# Reading a Binding Site on Diphthamide Biosynthesis Protein 3, One Mutation at a Time

## The antibody and its target

The target is diphthamide biosynthesis protein 3, a small protein that helps make diphthamide, a modified histidine found on elongation factor 2. The sequence used here may be one domain of it.

Target sequence: MAMFHDEVEIEDFQHDEDTETYFYPCPCGNNFSITKENLENGDDVAMCPSCSLIIKGIYDKDQGLL

The binder is an antibody Fv, a heavy variable domain (VH) paired with a light one (VL).

Starting design: VH: QVQLQESGPGLVKPSETLSLTCTVSGGSVSNKYSYHGWIRQPPGKGLEWIGSIHHRGISLYNPSLKSRVTISVDTSKNQFSLKMNSMTAADTAVYYCARRDQLKQSGGGYPFTPAFVYWGQGTLVTVSS VL: QSALTQPPSVSGAPGQRVAISCTGSSAIDFGNDGAHWYQQLPRTAPKLLIYGNTNRASGVPDRFSGSQSGTSASLVITGLQPEDEADYFCQSFDRSLNAHVFGTGTKVTVL

Predicted starting complex, target first:
């Protein structure tokens, strides 16, 4: 089971409008990522596909995603 | 323009601890998208990654070195540092500080990929009696 | 043994094409983690040339190009110039060690 390493506000992620995905850099050189759709559905876990580290993406649903 | 500059002793006795500092200018050591770290090169040989750290404390170390290496960040001085215990002659090398930045790419795959974009000039550390 | 292996040297005359291979162990996944390439001129720090397999860093001439196929990556220099004489290193991530790794290095000689 992967362990949370940190909690990061979603506005601190880098947003890619083309894929509607939020990215945050992983120490392994890949990215933690989570889609806008998953965030809106209540998922707050961003996972790195290379090293399986995770972080939690924090956002306020009442303020929306941009 | 981000610039990195190593500082520290050029000579270390066997079994002692190396301490190096890298000063960041033209940018912030607290950049949310950057990892700061150390890479070394023995004379006439290749590059060896030592470790990297994010200002929030997320870090990764070369497993062959991690038992004797600590990398830390001092945000108030805009610096990061390397401490390496139990130095031996095999540790004689040029030590570079370096910064991995997220670089945007187009097309398929991930839209951001990090690489070691900024390097210091390097400082030779010799381990000798 | 290094997880990323390069030929020790390659050479070419001015104007020619040279290719540098970077062969990864089974722990290397260039498609997911990227192959990155650095140029190191004598007595200088490495300089990023190619990132994410194929992307040129800012200010790098288009005669430098990169590619990958599975566990192998390649840097190609066309129109070889005297200033290209340097050491070249590939770099990626070793998933078994959970570590960044550099290739063994290739010296390019311009004849």
């Amino acid at each position: 089971m992967a362990m949370f390493h940190d909690e990061v506000e979603i506005e601190d992620f880098q947003h890619d409008e083309d894929t509607e995905t939020y990215f945050y850099p992983c120490p392994c050189g890949n990215n933690f990522s989570i889609t806008k759709e998953n965030l809106e559905n209540g998922d707050d876990v961003a996972m790195c596909p290379s090293c399986s580290l995770i972080i939690k993406g924090i956002y306020d649903k009442d303020q929306g995603l941009l | 323009q981000v610039q990195l500059q190593e500082s520290g002793p050029g000579l270390v006795k066997p079994s002692e601890t190396l301490s190096l500092t890298c000063t960041v200018s033209g940018g912030s050591v607290s950049n949310k998208y950057s990892y700061h770290g150390w890479i070394r090169q023995p004379p006439g040989k290749g590059l060896e990654w030592i470790g990297s750290i994010h200002h929030r404390g997320i870090s990764l170390y070369n497993p062959s070195l991690k038992s004797r290496v600590t990398i830390s960040v001092d945000t108030s001085k805009n610096q990061f540092s390397l401490k390496m215990n139990s130095m031996t002659a095999a540790d004689t090398a040029v030590y570079y500080c370096a910064r991995r930045d997220q670089l945007k790419q187009s097309g398929g795959g991930y839209p951001f990929t990090p690489a070691f974009v900024y390097w210091g000039q390097g400082t030779l550390v010799t381990v000798s009696s | 043994q290094s997880a990323l292996t390069q030929p020790p040297s390659v050479s070419g005359a001015p104007g020619q094409r040279v290719a540098i291979s970077c062969t990864g162990s089974s722990a290397i996944d260039f498609g997911n983690d990227g192959a990155h390439w650095y140029q190191q001129l004598p007595r200088t720090a490495p300089k990023l040339l190619i990132y994410g397999n194929t992307n040129r860093a800012s200010g790098v001439p288009d005669r430098f190009s990169g590619s990958q196929s599975g566990t192998s990556a390649s840097l190609v220099i066309t129109g070889l110039q005297p200033e290209d004489e340097a050491d070249y290193f590939c770099q990626s991530f070793d998933r078994s060690l959970n570590a960044h790794v550099f290739g063994t290095g290739t010296k390019v000689t311009v004849l």

Residues are numbered sequentially along each chain, not by an antibody scheme. The binding effects below are plausible, but they are predictions, and the structures are computed too.

How does the starting design sit on the target? The model can't say with confidence, so there is no trustworthy list of starting contacts. Each step mutates the best design so far, called the reference, and compares the result with it.

## CDR-H1, CDR-H2 and the P25–P27 stretch

Tell me what VH Y33H/T113I does to affinity for the target.

Prediction: it raises it, by a large margin, and both mutations enter the reference. Position 33 is in CDR-H1 and 113 in CDR-H3. In the new model, the side chain of VH H33 hydrogen-bonds to the backbone of target D12 and rests against Q14, Y24 and P25. Histidine's polar ring can plausibly do both jobs. VH I113 has no steady target contact. With no reliable earlier pose and two changes at once, the gain can't be assigned to either.

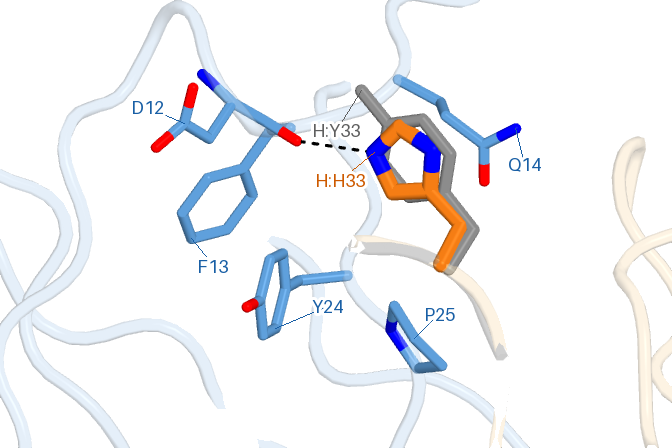
VH Y33H, with the old side chain in gray, the new one in orange and target residues D12, F13, Q14, Y24 and P25 in blue. Dashes in these pictures mark polar contacts in a single prediction; the text counts only contacts that most of the models share.

Does VH L60A do anything to binding at all?

Prediction: yes, it weakens it, so the reference keeps leucine. VH L60, in CDR-H2, lies against target P27, and alanine scarcely reaches it. The likely reason is size: alanine offers much less nonpolar surface. Other contacts shift as well. VH H33 loses Y24 and P25, while VH K104 gains a salt bridge with target D16, which evidently doesn't compensate in the prediction.

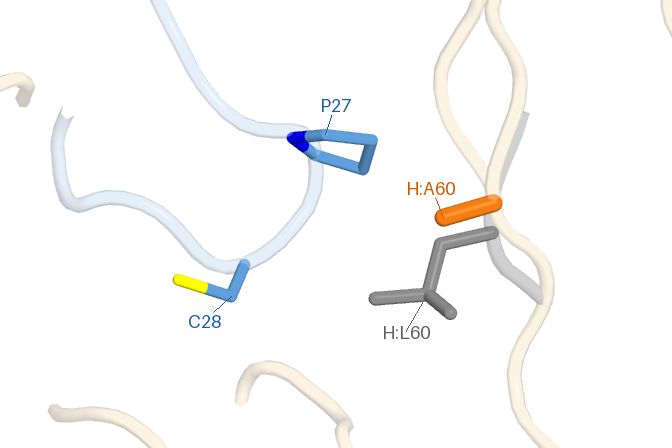
VH L60A beside target residues P27 and C28.

If it isn't too much trouble, could you let me know whether VH Y35L/VL F93D is likely to hurt the interaction with the target?

Prediction: yes, it likely hurts it, and badly; the reference is unchanged. In CDR-H1, the VH Y35 side chain hydrogen-bonds to the backbone of target P25 and lies along P25, C26 and P27. In CDR-L3, VL F93 covers C28. The double variant has no reliable pose, so its new contacts can't be read. Leucine can't replace tyrosine's hydrogen bond, and aspartate puts a charge where an aromatic ring sat. Either could matter, and the pair doesn't separate them.

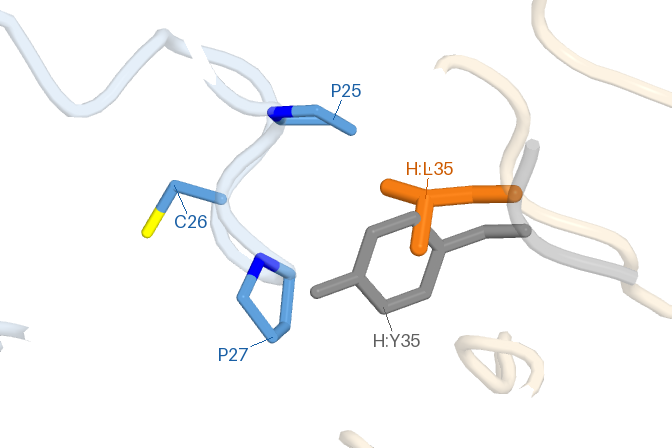
VH Y35L beside target residues P25, C26 and P27.

## CDR-H3 and its neighbors

Is the VH Y110F/F112L variant a weaker or stronger partner for the target?

Prediction: weaker, it appears, and by a lot, so neither mutation is kept. Both positions are in CDR-H3. VH Y110 touches target P49; as phenylalanine it moves to Q14, H15, D16 and F23. VH F112 sits against Q14, H15 and F23, but leucine there loses all three, keeping only its own backbone's hydrogen bond to N31. Leucine is smaller and not aromatic, which may explain the lost packing. How much each mutation costs remains open.

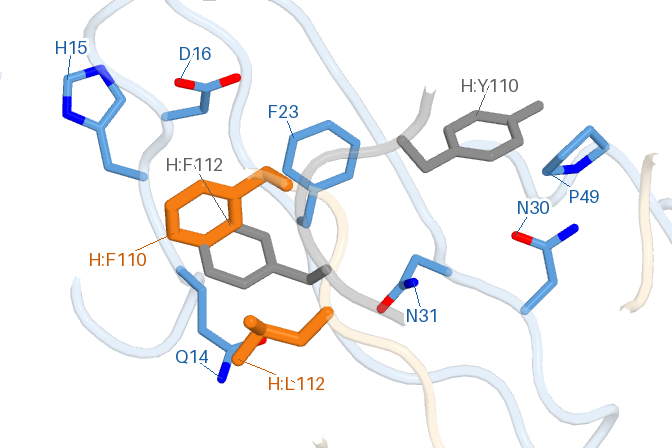
VH F112L and Y110F near target residues Q14, H15, D16, F23, N30, N31 and P49.

Is the VH L60K variant worse at binding than the reference?

Prediction: yes, far worse, and leucine stays. This is the CDR-H2 position that rests on target P27. With lysine, the model no longer gives a dependable pose, so there are no new contacts to compare. A reasonable inference is that a charged side chain is a poor replacement for a nonpolar one against proline.

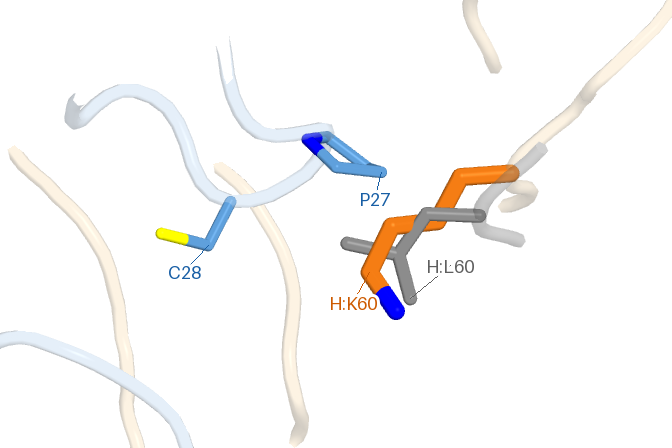
VH L60K beside target residues P27 and C28.

Tell me what VH R100Q does to affinity for the target.

Prediction: it raises it, and glutamine joins the reference. In CDR-H3, the arginine side chain hydrogen-bonds to the backbone of target C26 and C28; the glutamine side chain does so to the backbone of P27 instead. Glutamine can still hydrogen-bond without carrying a charge, and arginine's charge had no acidic partner among its listed contacts. Nearby, VH I58 now touches D6 and VH L60 reaches C28, though VH F112 loses H15. These shifts accompany the gain but don't prove its cause.

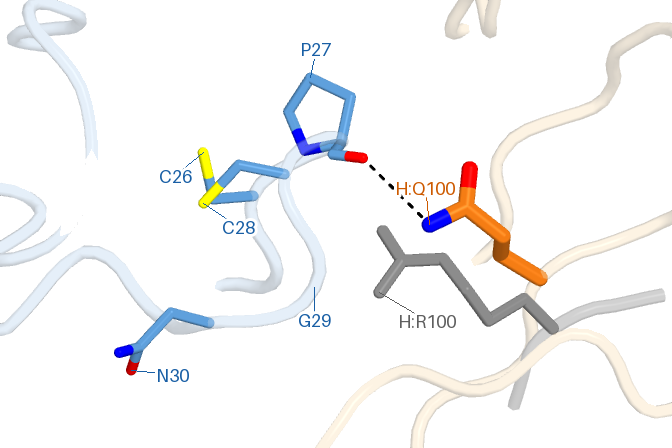
VH R100Q near target residues C26, P27, C28, G29 and N30.

Does VH S59F/F112W do anything to binding at all?

Prediction: yes, it strengthens it, and both mutations are carried forward. At CDR-H2 position 59, serine and phenylalanine alike make only slight contact with target P27 and L53. In CDR-H3, VH W112 keeps F112's packing against Q14 and F23, adds H15, and retains the backbone hydrogen bond to N31. Tryptophan's larger aromatic surface fits that extra contact. This makes position 112 the likelier source of the gain, but the two were not tested apart.

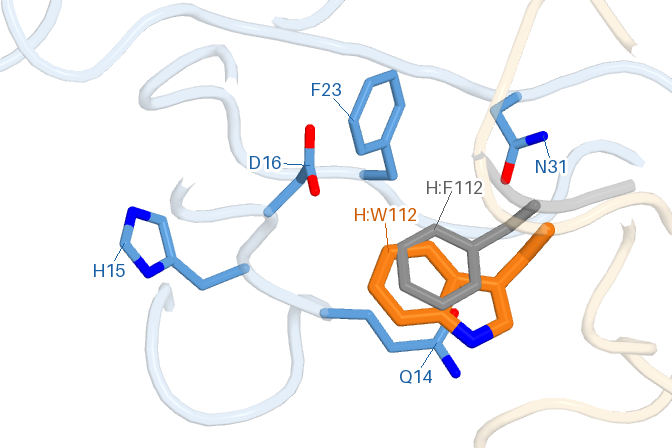
VH F112W near target residues Q14, H15, D16, F23 and N31.

## Where the heavy loops meet

If it isn't too much trouble, could you let me know whether VH Y35W/VL F93N is likely to hurt the interaction with the target?

Prediction: yes, it likely hurts it, and severely; the reference stands. VH Y35 still holds the P25 backbone and the P25–P27 surface, while VL F93 now covers target C28, S50 and C51. The variant's pose can't be trusted. Tryptophan is aromatic too, so aromaticity alone may not be enough at VH 35, but polar asparagine in place of VL F93 could equally be to blame.

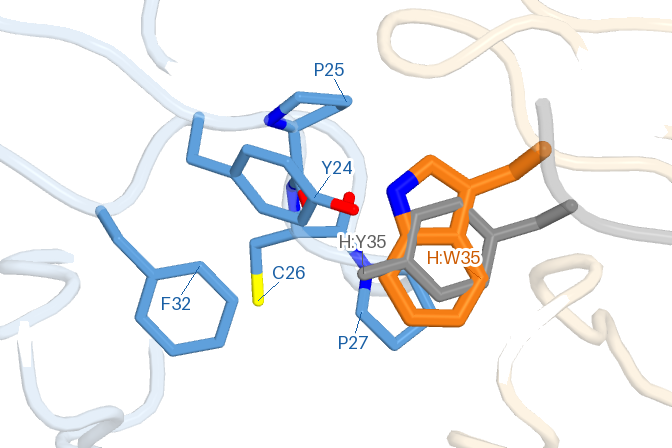
VH Y35W near target residues Y24, P25, C26, P27 and F32.

Is the VH I58Y/W112N variant a weaker or stronger partner for the target?

Prediction: weaker, it appears, and by a wide margin, so both mutations are dropped. VH I58, in CDR-H2, rests on target D6 and P27. VH W112 covers Q14, H15 and F23. No confident pose survives the change. Asparagine is small and polar, a poor match for tryptophan's broad packing, but the bulkier tyrosine at 58 may contribute as well.

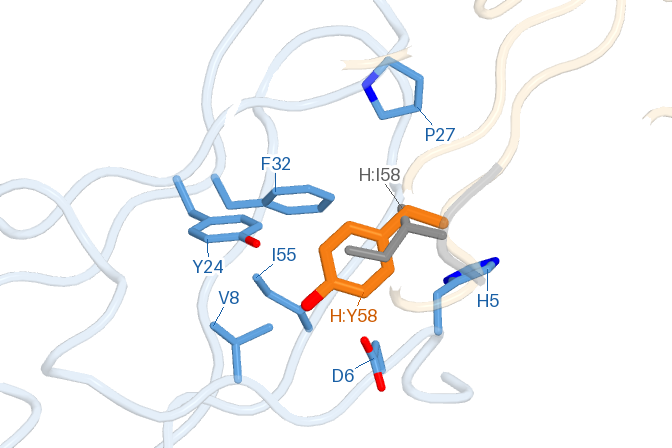
VH I58Y, laid onto the earlier design's pose, near target residues H5, D6, V8, Y24, P27, F32 and I55.

Is the VH Y35I/VL F93L variant worse at binding than the reference?

Prediction: yes, worse, and the reference doesn't move. VH I35 still lies against target P25, C26 and P27, but the side-chain hydrogen bond to P25's backbone is gone, as isoleucine has no polar group to make it. VL L93 keeps C28 and S50 and loses C51. VH Q100 also switches from P27's backbone to C26's. The drop could come from either chain.

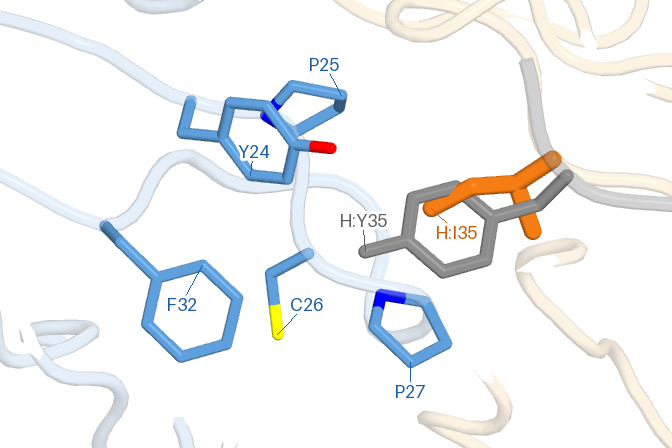
VH Y35I near target residues Y24, P25, C26, P27 and F32.

Tell me what VH Y35I/Q102L does to affinity for the target.

Prediction: it lowers it greatly, and neither mutation is adopted. VH I35 again keeps its packing and loses the hydrogen bond. In CDR-H3, the VH Q102 side chain hydrogen-bonds to target Q14 and N31 and touches Q14 and P25; leucine keeps only P25. Both replacements are nonpolar, so polar contacts vanish at two places together, a plausible reason for the large loss.

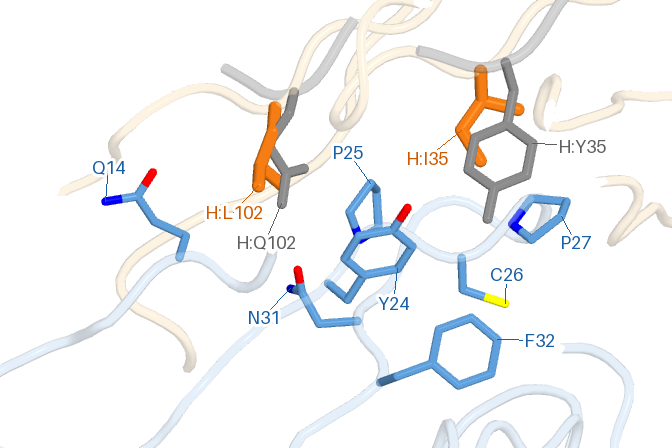
VH Y35I and Q102L near target residues Q14, Y24, P25, C26, P27, N31 and F32.

Does VH F59W/W112L do anything to binding at all?

Prediction: yes, it weakens it, by a large margin, so F59 and W112 remain. VH F59 has little target contact to lose, whereas VH W112 packs on three target residues. The model finds no dependable pose for the variant. Leucine's smaller, non-aromatic side chain at 112 is the more natural suspect, though the pairing leaves that unproven.

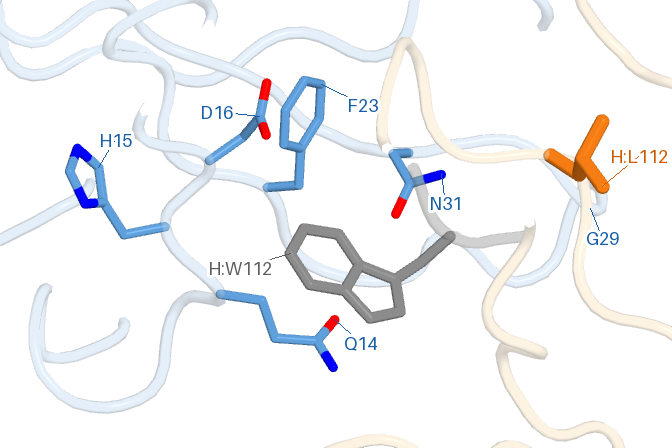
VH W112L, laid onto the earlier design's pose, near target residues Q14, H15, D16, F23, G29 and N31.

## The light chain and the heavy loops beside it

If it isn't too much trouble, could you let me know whether VL D33N is likely to hurt the interaction with the target?

Prediction: no, the interaction probably stays the same, and the reference keeps aspartate. In CDR-L1, VL D33 hydrogen-bonds to target N30 and S50; asparagine, still polar, keeps S50 only. VL R95 loses its own hydrogen bond to S50. That these losses cost nothing overall suggests the bonds contribute little here.

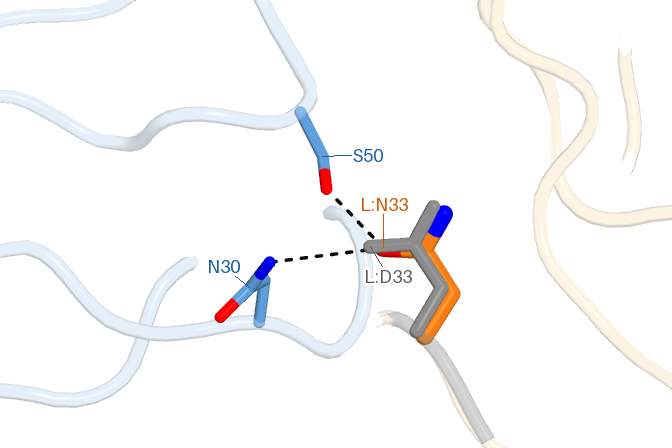
VL D33N beside target residues N30 and S50.

Is the VH L60F/W112I variant a weaker or stronger partner for the target?

Prediction: weaker, it appears, and far so; the reference holds. VH L60 rests on target P27 and C28, and VH W112 on Q14, H15 and F23. The variant has no reliable pose. Isoleucine gives up tryptophan's aromatic surface, while phenylalanine is bulkier than leucine, and the result can't say which matters more.

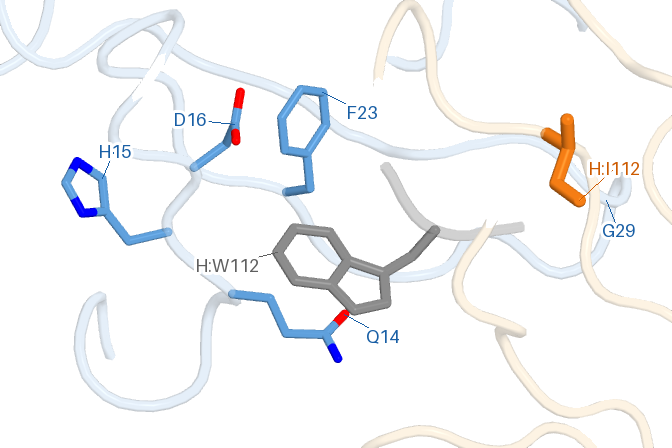
VH W112I, laid onto the earlier design's pose, near target residues Q14, H15, D16, F23 and G29.

Is the VH Y35K/I58Y variant worse at binding than the reference?

Prediction: yes, much worse, so Y35 and I58 stay. Their contacts meet at target P27, and the variant's pose is too uncertain to show what replaces them. Lysine brings a charge and loses tyrosine's aromatic ring, a likely problem beside prolines, but I58Y may share the blame.

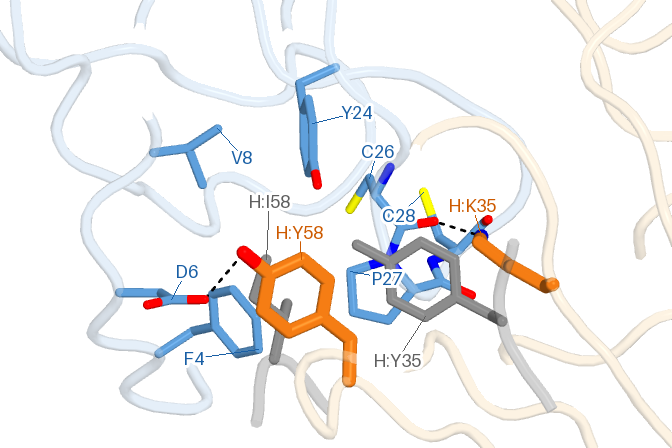
VH I58Y and Y35K near target residues F4, D6, V8, Y24, C26, P27 and C28.

Tell me what VL F93L does to affinity for the target.

Prediction: it lowers it, and phenylalanine stays in the reference. Tested alone, VL L93 keeps target C28 and S50 but loses C51. Leucine's smaller, non-aromatic surface probably covers this patch less well. New contacts from VH Y110 to P49 and VL N98 to C51 don't make up for it in the prediction.

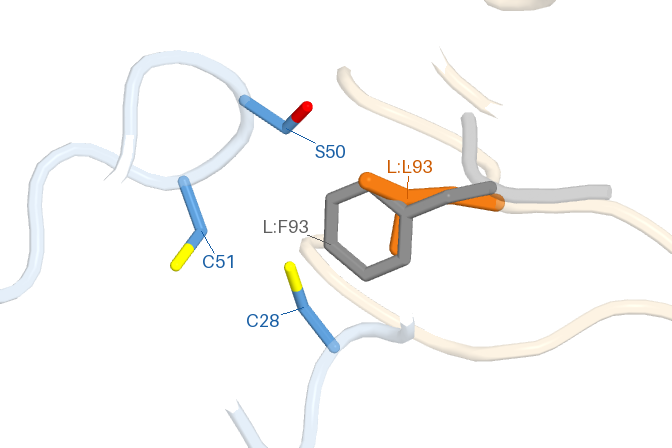
VL F93L beside target residues C28, S50 and C51.

## The final design

The best design overall is the reference set by S59F/F112W. It carries VH Y33H, S59F, R100Q, F112W and T113I, with VL unchanged. It is predicted to bind far better than the start, through an interface modelled with moderate confidence.

Final design: VH: QVQLQESGPGLVKPSETLSLTCTVSGGSVSNKHSYHGWIRQPPGKGLEWIGSIHHRGIFLYNPSLKSRVTISVDTSKNQFSLKMNSMTAADTAVYYCARQDQLKQSGGGYPWIPAFVYWGQGTLVTVSS VL: QSALTQPPSVSGAPGQRVAISCTGSSAIDFGNDGAHWYQQLPRTAPKLLIYGNTNRASGVPDRFSGSQSGTSASLVITGLQPEDEADYFCQSFDRSLNAHVFGTGTKVTVL

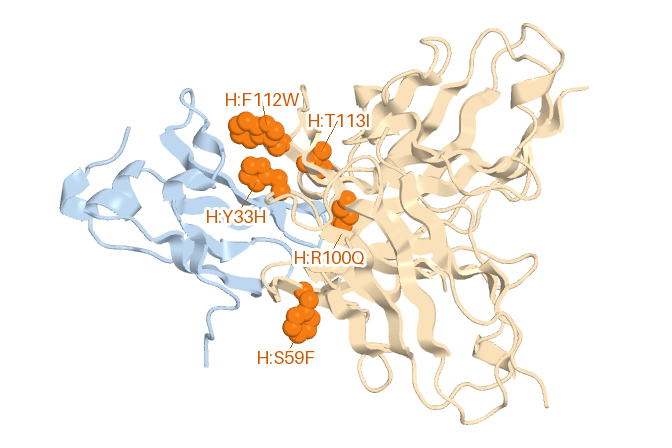
The whole final complex, with the target in pale blue, the binder in pale orange and the side chains that differ from the start as orange spheres.

## What this target wants from a binder

The predictions favor a nonpolar, medium-sized side chain at VH 60, against target P27 and C28. Leucine does best; alanine and lysine each fail alone, and phenylalanine fails in a pair.

At VH 35, they favor tyrosine, which combines packing along P25–P27 with a hydrogen bond to P25's backbone. Leucine, tryptophan, isoleucine and lysine all do worse, though always alongside another mutation.

At VH 112, they favor a large aromatic, tryptophan above all, over Q14, H15 and F23. Leucine, isoleucine and asparagine all coincide with large losses, again only in pairs.

VL 93 favors phenylalanine over C28, S50 and C51; leucine alone is worse. VH 100 favors neutral, polar glutamine over arginine. Keeping isoleucine at VH 58 and glutamine at VH 102 looks prudent, but neither was tested alone. VL 33 appears to tolerate either aspartate or asparagine.

Histidine at VH 33 fits well in the model, though its share of the first gain is unknown. VH K32 and R56 form salt bridges with target D12 and D6; neither was mutated, so their value is untested.

The main things to avoid are shrinking or charging the nonpolar contacts around P27, and trading the aromatic at VH 112 for something smaller.